Ranking antibody variants against a bacterial cofactor biosynthesis protein

The target is a bacterial dinitrogenase iron-molybdenum cofactor biosynthesis protein, or possibly one domain of it. Its site combines a hydrophobic patch spanning strands and a helix, a loop with accessible backbone, and a few charged side chains.

Target sequence: MKVAVGVNDAGMIASHLGKTKIFLIFSKVGDEVSFVDRRVTDGQHTNHIIDDINDCDAVISGKIGAGMVESLKKINIEAVIQEDIADPFEAVESMKV

The binder is an antibody Fv, made of heavy chain (HC) and light chain (LC) variable domains.

Starting design: VH: EVQLVQSGAEVKKPGSSVKVSCKASGGNFIRYIISWVRQAPGQGLEWMGAITLILLKPNYAQKFQGRVTITADESTSTAYMELSSLRSEDTAVYYCARTDYGGPEPTYWGQGTLVTVSS VL: NFMLTQPHSVSESPGKTVTISCTRSSGSITDHPVQWYQQRPGSAPTTVIYENSKRPSGVPDRFSGSIDSSSNSASLTISGLKTEDEADYYCQSYDKIHKEKIFGGGTKLTVL

Folding the sequences together gives this model.
């Protein structure tokens, strides 16, 4: 599965999806997690977010607005709200899949 | 185990540039923050800057802004520090040092690279 | 940037205890964890304390670190001093405003 993680300019999970500066793209196969790509983004515009991650199965971020969760669901992207783990590697490793 | 192996000593003339390499072996390079720290003869440690590998984002000490460039090559697990417009006071041992992005860990240090700037 | 001030040198006899101070000039010492490095002559630094008080694997338990908020300082304490402890010691913190690592000036420990 392909997982996008929205991070701030310090590389930690953004507190809100709209504060995302970079999407970090991971591949998760069972317990195997590997880093795939970096995608610079404007997290304020819905179309840019969807275009940046439309090939992913899930997105991890802090807060994600209900409208965005709905939009992502329509294109088979699971919105994973993460407010406890700041490290993108740990967040992907801890995903239940 | 993780090792940091630096390039060999260099002798440079004033006004030139030097590029020091730091090859990381073992561990997961993308998770590293690689710092560059120098030490002039008989002096203390001085932080020059670092690169956060997951972002490929360098950050520089204000003192070195405009003279230092820190880069990395993910395919060879190697970080680089280039210092330009060299002066005699840039004569020092240059260390790379790493911490892991995602957790509190002790700093691990390379062996150091002596750069001598003389006419 | 803030400064970290260390004594220039300290000395003590084998078997005794020494404490090396590291005082932060502005802001709080608690704003970021403090690291301590040992550097023997001609060698690269090695970490003896990280996150204020934690020892890396292989560092003897006679090395300890502490924080004192009231004096705005960190301390490295070495008990049961051995001649091999003779080295330079550096504290290190982080300036969140300027995004820079800050080193103390270093302390030369002599074991008489």
């Amino acid at each position: 599965m392909k997982v996008a993680v929205g991070v701030n300019d310090a590389g930690m999970i953004a507190s809100h999806l709209g504060k995302t500066k970079i999407f970090l793209i991971f591949s998760k196969v069972g317990d195997e997690v590997s880093f795939v790509d970096r995608r610079v983004t404007d997290g304020q515009h819905t179309n840019h977010i969807i275009d940046d991650i439309n090939d992913c199965d899930a997105v991890i971020s802090g807060k994600i607005g209900a409208g965005m969760v709905e939009s992502l669901k329509k294109i088979n992207i699971e919105a994973v709200i993460q407010e406890d783990i700041a490290d993108p590697f740990e967040a992907v490793e801890s995903m239940k899949v | 185990e993780v090792q940091l192996v630096q390039s060999g000593a260099e002798v440079k003339k004033p006004g030139s540039s030097v590029k020091v390499s730091c090859k990381a072996s073992g561990g997961n390079f993308i998770r590293y923050i690689i710092s560059w720290v120098r030490q002039a003869p008989g002096q203390g440690l001085e932080w020059m800057g670092a690169i956060t590998l997951i972002l490929l984002k360098p950050n520089y000490a204000q003192k070195f802004q405009g003279r230092v460039t820190i880069t990395a090559d993910e395919s060879t697990s190697t970080a680089y520090m280039e210092l330009s417009s060299l002066r005699s006071e840039d004569t020092a041992v240059y260390y790379c040092a790493r911490t892991d992005y995602g957790g509190p860990e002790p700093t691990y240090w390379g062996q150091g690279t002596l750069v001598t700037v003389s006419s | 940037n803030f400064m970290l001030t260390q004594p220039h040198s300290v000395s003590e006899s084998p078997g005794k205890t020494v404490t090396i101070s590291c005082t932060r000039s502005s802001g709080s010492i608690t704003d970021h964890p403090v690291q301590w490095y040992q550097q023997r002559p001609g060698s690269a630094p090695t970490t003896v304390i990280y996150e204020n008080s934690k020892r890396p694997s292989g560092v003897p338990d006679r090395f300890s670190g502490s924080i004192d908020s009231s004096s705005n300082s960190a301390s490295l304490t070495i008990s049961g001093l051995k001649t091999e402890d003779e080295a330079d010691y550096y504290c290190q913190s982080y300036d969140k405003i300027h995004k820079e690592k800050i080193f103390g000036g270093g302390t030369k420990l002599t074991v008489l």

Residues are numbered sequentially along each chain, not by an antibody scheme. All structures and binding outcomes here come from computation, and none has been measured.

The starting contacts all come from the HC. HC Ile30 and Ile54 cover the hydrophobic patch around target Phe35 and Phe89, while HC Leu55, Lys57 and Tyr101 meet the target loop from Asp9 to Met12. Salt bridges join HC Arg31 to target Asp87 and HC Glu74, a framework residue, to target Arg38. Each round mutates the best design so far, called the parent, and is compared with it.

Round 1. What happens with tryptophan in place of HC Ile30 in CDR-H1 and lysine in place of HC Tyr101 in CDR-H3? Prediction: Computed binding goes down sharply, and the parent stays. HC Ile30 rests against target Phe35 and Phe89, while HC Tyr101 hydrogen-bonds to the backbone of target Ala10, Gly11 and Met12 and also contacts target Pro88. The variant cannot be placed reliably on the target. Crowding by tryptophan or loss of the tyrosine ring could be responsible, but this round cannot separate them.

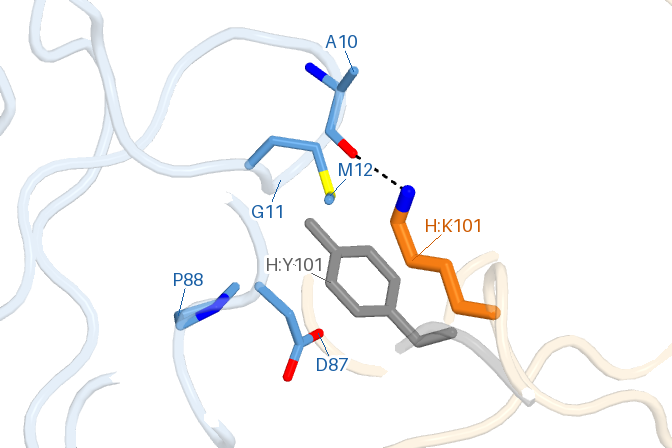
Lysine (orange) in place of HC Tyr101 (gray), with target Ala10, Gly11, Met12, Asp87 and Pro88 in blue. Each close-up shows one of several predicted models, with close polar atoms joined by dashes; the discussion ignores those that don't recur across predictions.

Round 2. How does isoleucine fare in place of HC Arg31 in CDR-H1? Prediction: It ranks far lower and is dropped. The arginine pairs with target Asp87 and lies against target Phe89. No dependable binding geometry emerges for the variant. Isoleucine is short, branched and uncharged, so the missing salt bridge is a plausible cause.

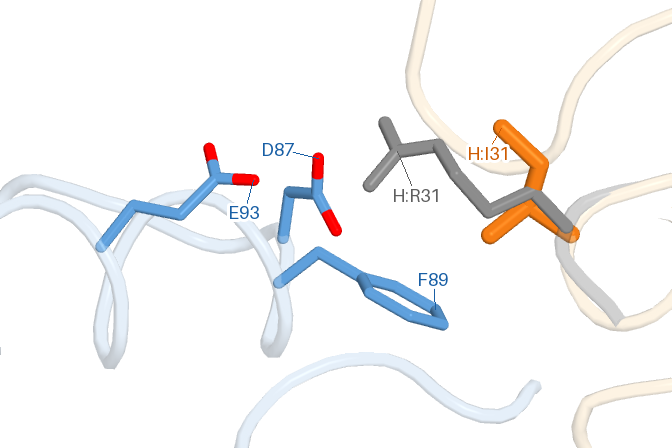
Isoleucine in place of HC Arg31, overlaid on the parent's pose, with target Asp87, Phe89 and Glu93.

Round 3. What does glutamate do in place of HC Leu56 in CDR-H2? Prediction: Computed binding is about the same, so leucine remains. Both side chains lie against target Arg38, and glutamate adds a salt bridge to it. The cost of stripping water from the charges may cancel their attraction, particularly as this arginine already has HC Glu74 as a partner.

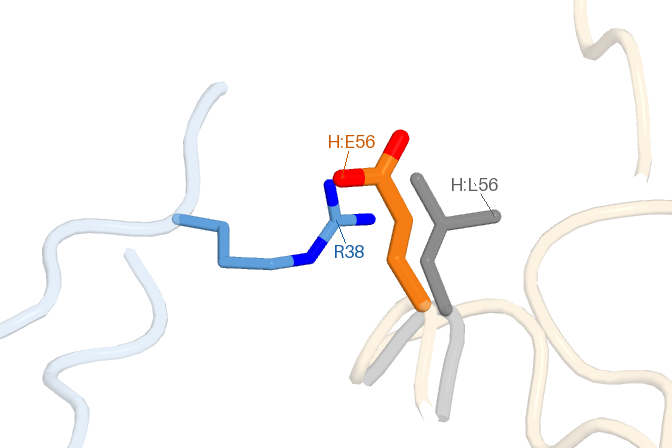
Glutamate in place of HC Leu56, beside target Arg38.

Round 4. What about asparagine in place of HC Lys57 in CDR-H2? Prediction: The variant ranks roughly level with the parent, which is kept. Lysine donates a hydrogen bond to the backbone of target Asp9, whereas the shorter asparagine only grazes that residue. The bond appears to contribute little, perhaps because water can replace it.

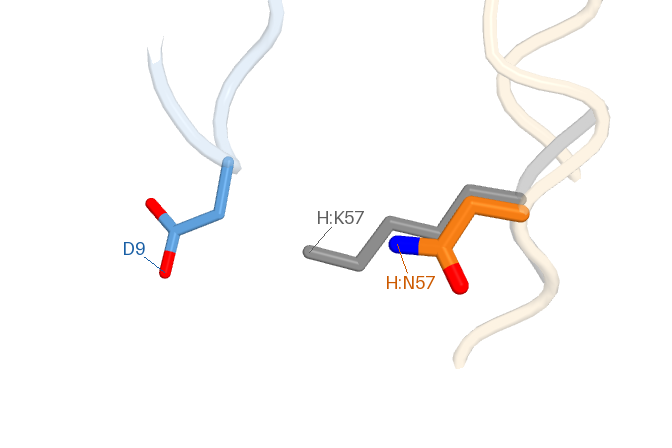
Asparagine in place of HC Lys57, near target Asp9.

Round 5. How does methionine compare in place of HC Ile30? Prediction: There is no clear gain or loss, and the parent stands. Methionine keeps isoleucine's contact with target Phe35 but gives up target Phe89, while HC Arg31 gains a salt bridge to target Glu93. These changes may offset each other, or both may be minor.

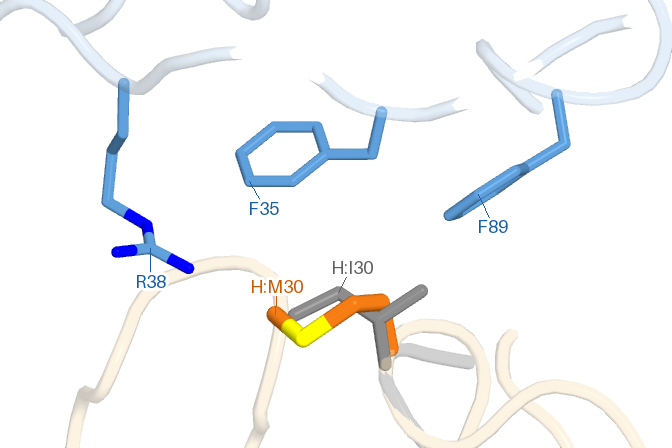
Methionine in place of HC Ile30, with target Phe35, Arg38 and Phe89.

Round 6. What follows from glutamine in place of HC Leu56? Prediction: Computed binding holds about steady, and the mutation is not kept. Glutamine rests on target Arg38 as leucine does. With nonpolar, acidic and neutral polar side chains ranking alike, this position seems fairly indifferent to chemistry among residues of similar size.

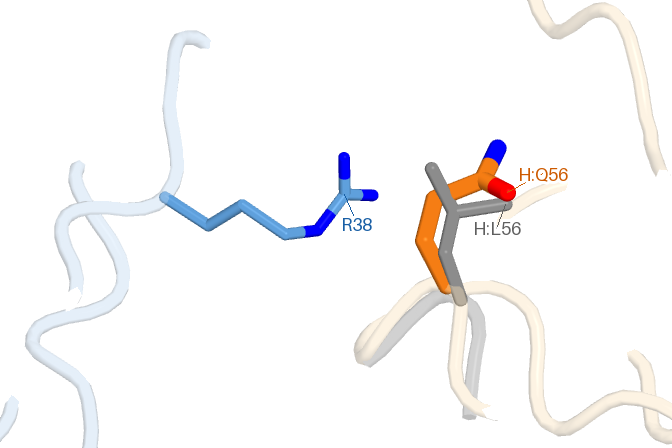
Glutamine in place of HC Leu56, beside target Arg38.

Round 7. What comes of glutamate in place of HC Leu56 together with serine in place of HC Tyr101? Prediction: The pair is predicted to impair binding and is set aside. Glutamate again bridges to target Arg38. Serine only brushes target Met12, losing tyrosine's backbone hydrogen bonds and its packing against target Gly11, Met12 and Pro88. Since glutamate alone is neutral in round 3, the loss probably comes from serine, whose hydroxyl lacks the reach and surface that a ring provides.

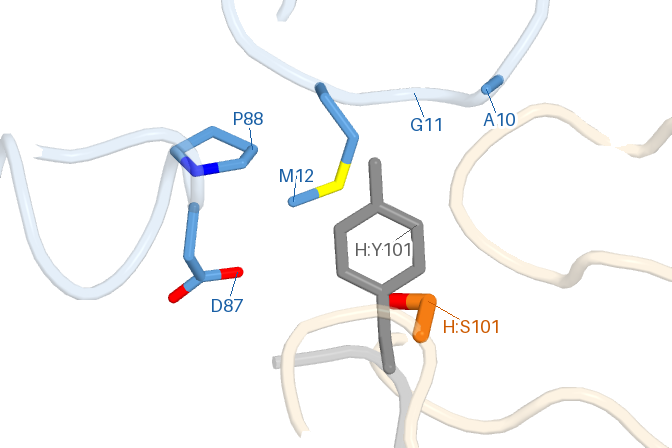
Serine in place of HC Tyr101, with target Ala10, Gly11, Met12, Asp87 and Pro88.

Round 8. What is the effect of glutamine in place of HC Leu55 in CDR-H2? Prediction: It brings a large predicted loss, so leucine stays. Leucine sits against target Ala10 and Gly11, but the variant's placement is too uncertain to read contacts from. A polar amide may be poorly satisfied in this spot, although the same exchange is tolerated next door at HC position 56.

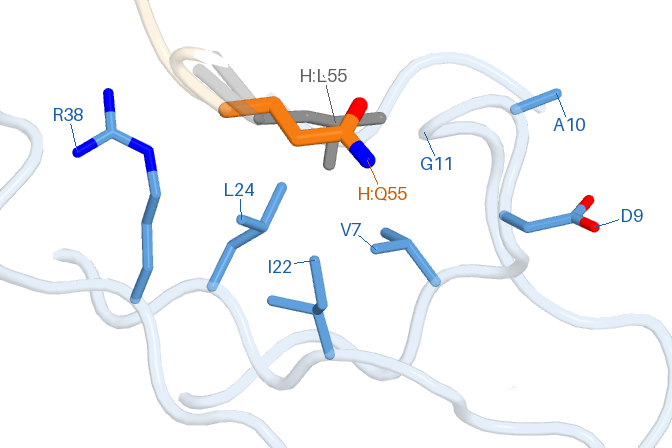
Glutamine in place of HC Leu55, overlaid on the parent's pose, with target residues including Ala10, Gly11, Ile22 and Leu24.

Round 9. Where does phenylalanine in place of HC Ile54 in CDR-H2 rank? Prediction: It ranks about even, leaving the parent unchanged. Phenylalanine preserves the backbone hydrogen bond to target Arg38 and the packing on target Leu24 and Phe89, but trades target Phe35 for Gly11. Meanwhile, HC Arg31 gains a salt bridge to target Glu93, and HC Leu55 loses touch with target Ala10. The larger hydrophobic group seems to redistribute contacts without net benefit.

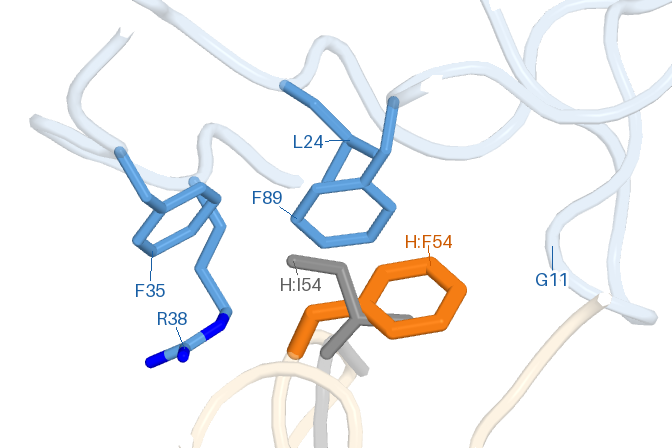
Phenylalanine in place of HC Ile54, with target Gly11, Leu24, Phe35, Arg38 and Phe89.

Round 10. What happens with alanine in place of HC Gly102 in CDR-H3? Prediction: Computed binding goes up sharply, and this variant becomes the parent. Glycine hardly reaches target Asp87, whereas alanine packs against both target Met12 and Asp87. Its methyl group may fill a small gap and restrain the loop. The predicted gain comes even though HC Tyr101 loses its hydrogen bonds to the backbone of target Ala10 and Gly11.

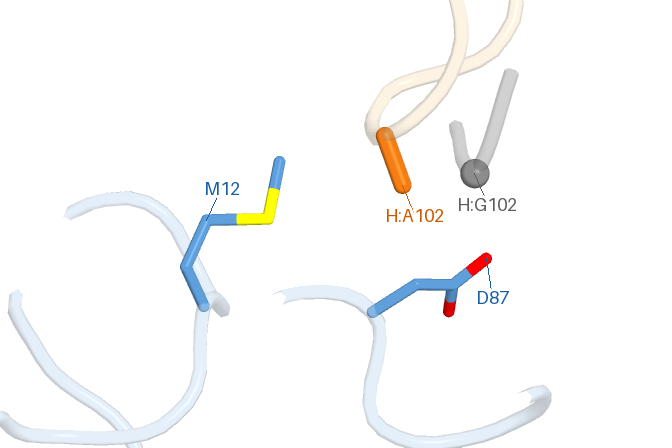
Alanine in place of HC Gly102, with target Met12 and Asp87.

Round 11. How do valine in place of HC Ile30 and isoleucine in place of HC Leu53, in CDR-H2, fare together? Prediction: They are predicted to stabilize the complex, and both carry forward. Valine retains the contacts with target Phe35 and Phe89, and HC position 53 keeps its backbone hydrogen bond to target Arg38. HC Tyr101 regains its bond to the backbone of target Gly11. A subtle adjustment of fit is possible, but the unchanged local contacts explain little, and neither mutation can be credited alone.

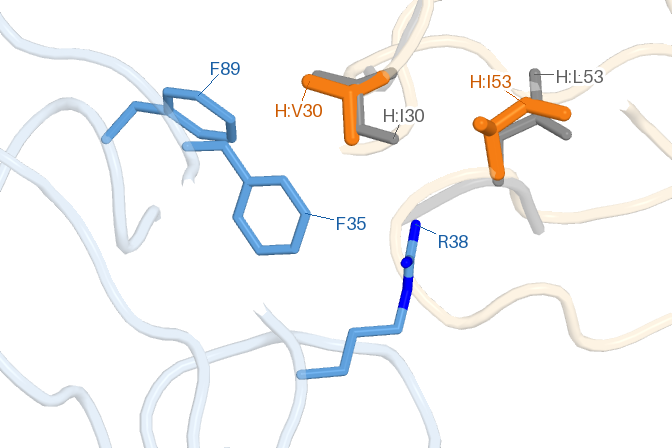
Valine in place of HC Ile30 and isoleucine in place of HC Leu53, with target Phe35, Arg38 and Phe89.

Round 12. What about serine in place of HC Leu55 with methionine in place of HC Ala102? Prediction: The variant ranks far lower, and neither mutation is kept. Serine exchanges leucine's packing on target Ala10 and Gly11 for a hydrogen bond to the backbone of target Asp9, while HC Lys57 loses its own bond there. Methionine keeps alanine's contacts and adds target Ala86. HC Tyr101 gives up its bond to target Gly11 and its packing on Met12, engaging target Asp87 and Pro88 instead. Round 8 makes the loss of leucine a likely cause, though methionine's bulk may contribute.

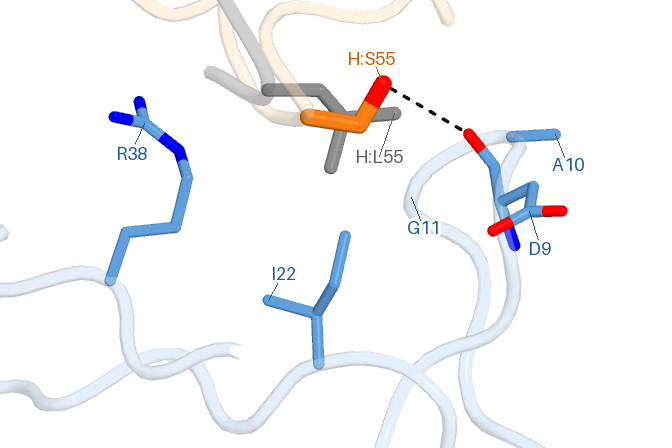
Serine in place of HC Leu55, with target Asp9, Ala10, Gly11, Ile22 and Arg38.

Round 13. What does arginine do in place of HC Ala102? Prediction: It is predicted to destabilize the complex, so alanine remains. Arginine still contacts target Met12 and Asp87 and forms a salt bridge with the latter, but HC Arg31 loses its bridge to that same aspartate. The two arginines appear to compete, so the new pairing merely displaces an existing one.

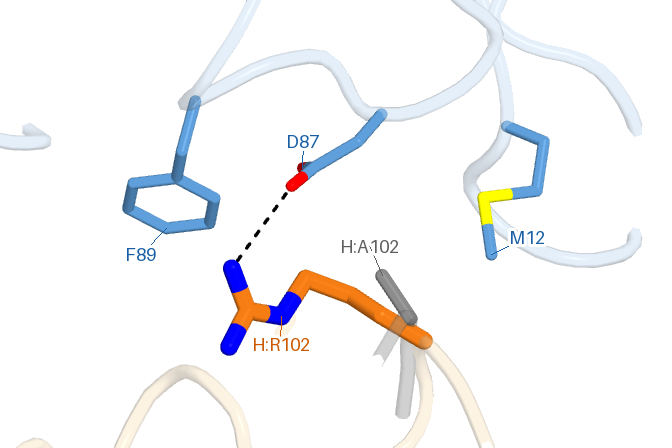
Arginine in place of HC Ala102, with target Met12, Asp87 and Phe89.

Round 14. How does lysine compare in place of HC Gly103 in CDR-H3? Prediction: It is predicted to improve binding and joins the parent. Glycine has no consistent contact with the target, and lysine only skims target Asp87, so direct contacts do not explain the result. Longer-range attraction to the aspartate or a less flexible loop could be involved.

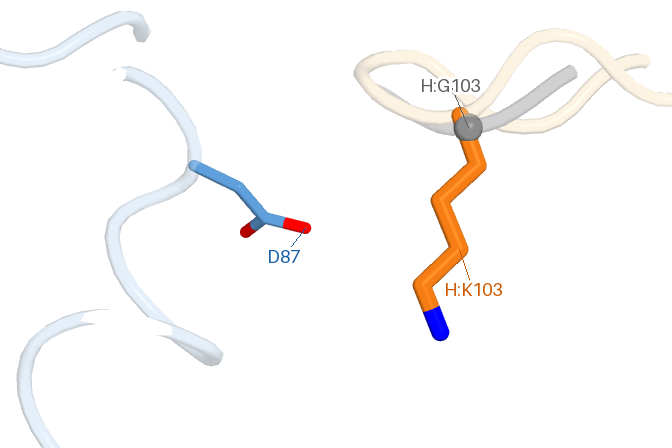
Lysine in place of HC Gly103, near target Asp87.

Round 15. What follows from tyrosine in place of both HC Ile54 and HC Leu55? Prediction: Computed binding goes down steeply, and the parent is retained. In the parent, HC Ile54 packs against target Leu24, Phe35 and Phe89, and HC Leu55 against target Ala10, Gly11 and Ile22. Modelling gives the variant no trustworthy bound arrangement. Two bulky rings with polar tips may overfill this region, though their separate effects are unknown.

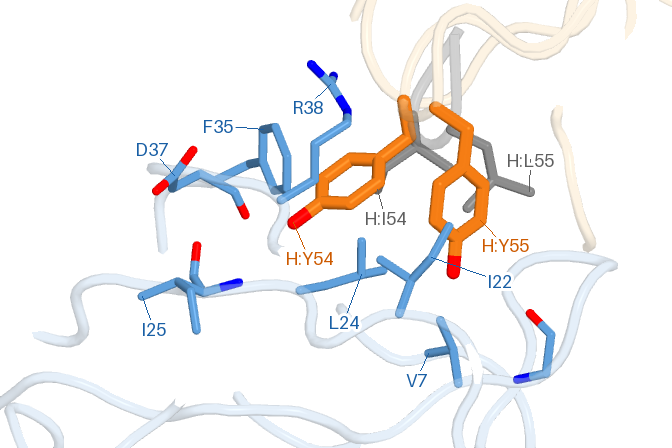
Tyrosines in place of HC Ile54 and Leu55, overlaid on the parent's pose, with target residues including Ile22, Leu24, Phe35 and Arg38.

The best design overall is the one from round 14, carrying HC Val30, Ile53, Ala102 and Lys103 with an unchanged LC. It ranks far higher than the start, and its interface is predicted with confidence.

Final design: VH: EVQLVQSGAEVKKPGSSVKVSCKASGGNFVRYIISWVRQAPGQGLEWMGAITIILLKPNYAQKFQGRVTITADESTSTAYMELSSLRSEDTAVYYCARTDYAKPEPTYWGQGTLVTVSS VL: NFMLTQPHSVSESPGKTVTISCTRSSGSITDHPVQWYQQRPGSAPTTVIYENSKRPSGVPDRFSGSIDSSSNSASLTISGLKTEDEADYYCQSYDKIHKEKIFGGGTKLTVL

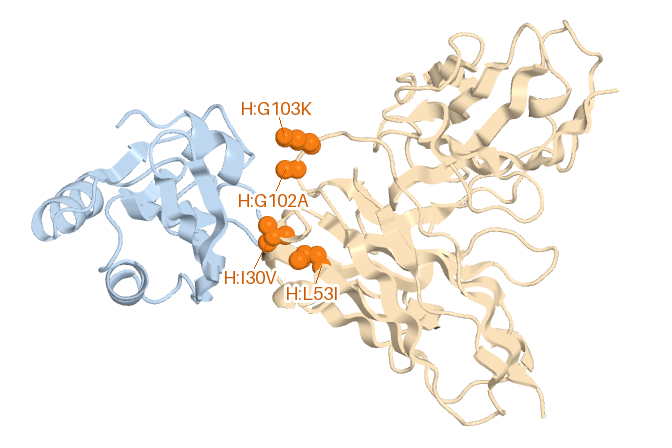
The whole final complex, with the target pale blue, the binder pale orange and the side chains that differ from the start as orange spheres.

What does this target want from a binder? The predictions favor hydrophobic side chains at HC positions 30 and 54, over the patch formed by target Leu24, Phe35 and Phe89, and leucine at HC 55 against target Ala10, Gly11 and Ile22. They favor arginine at HC 31 paired with target Asp87, tyrosine at HC 101 along target Gly11 and Met12, a small alanine at HC 102 and lysine at HC 103. HC Val30 and Ile53 are supported only as a pair. Target Arg38 is held by backbone hydrogen bonds from HC 53 and 54 and a salt bridge from HC Glu74, while HC 56 and 57 tolerate the substitutions tried.

The predictions argue against polar residues at HC 55, against giving up HC Arg31 or Tyr101, and against an arginine at HC 102 that competes for target Asp87. On this surface, they favor preserving close packing over adding salt bridges.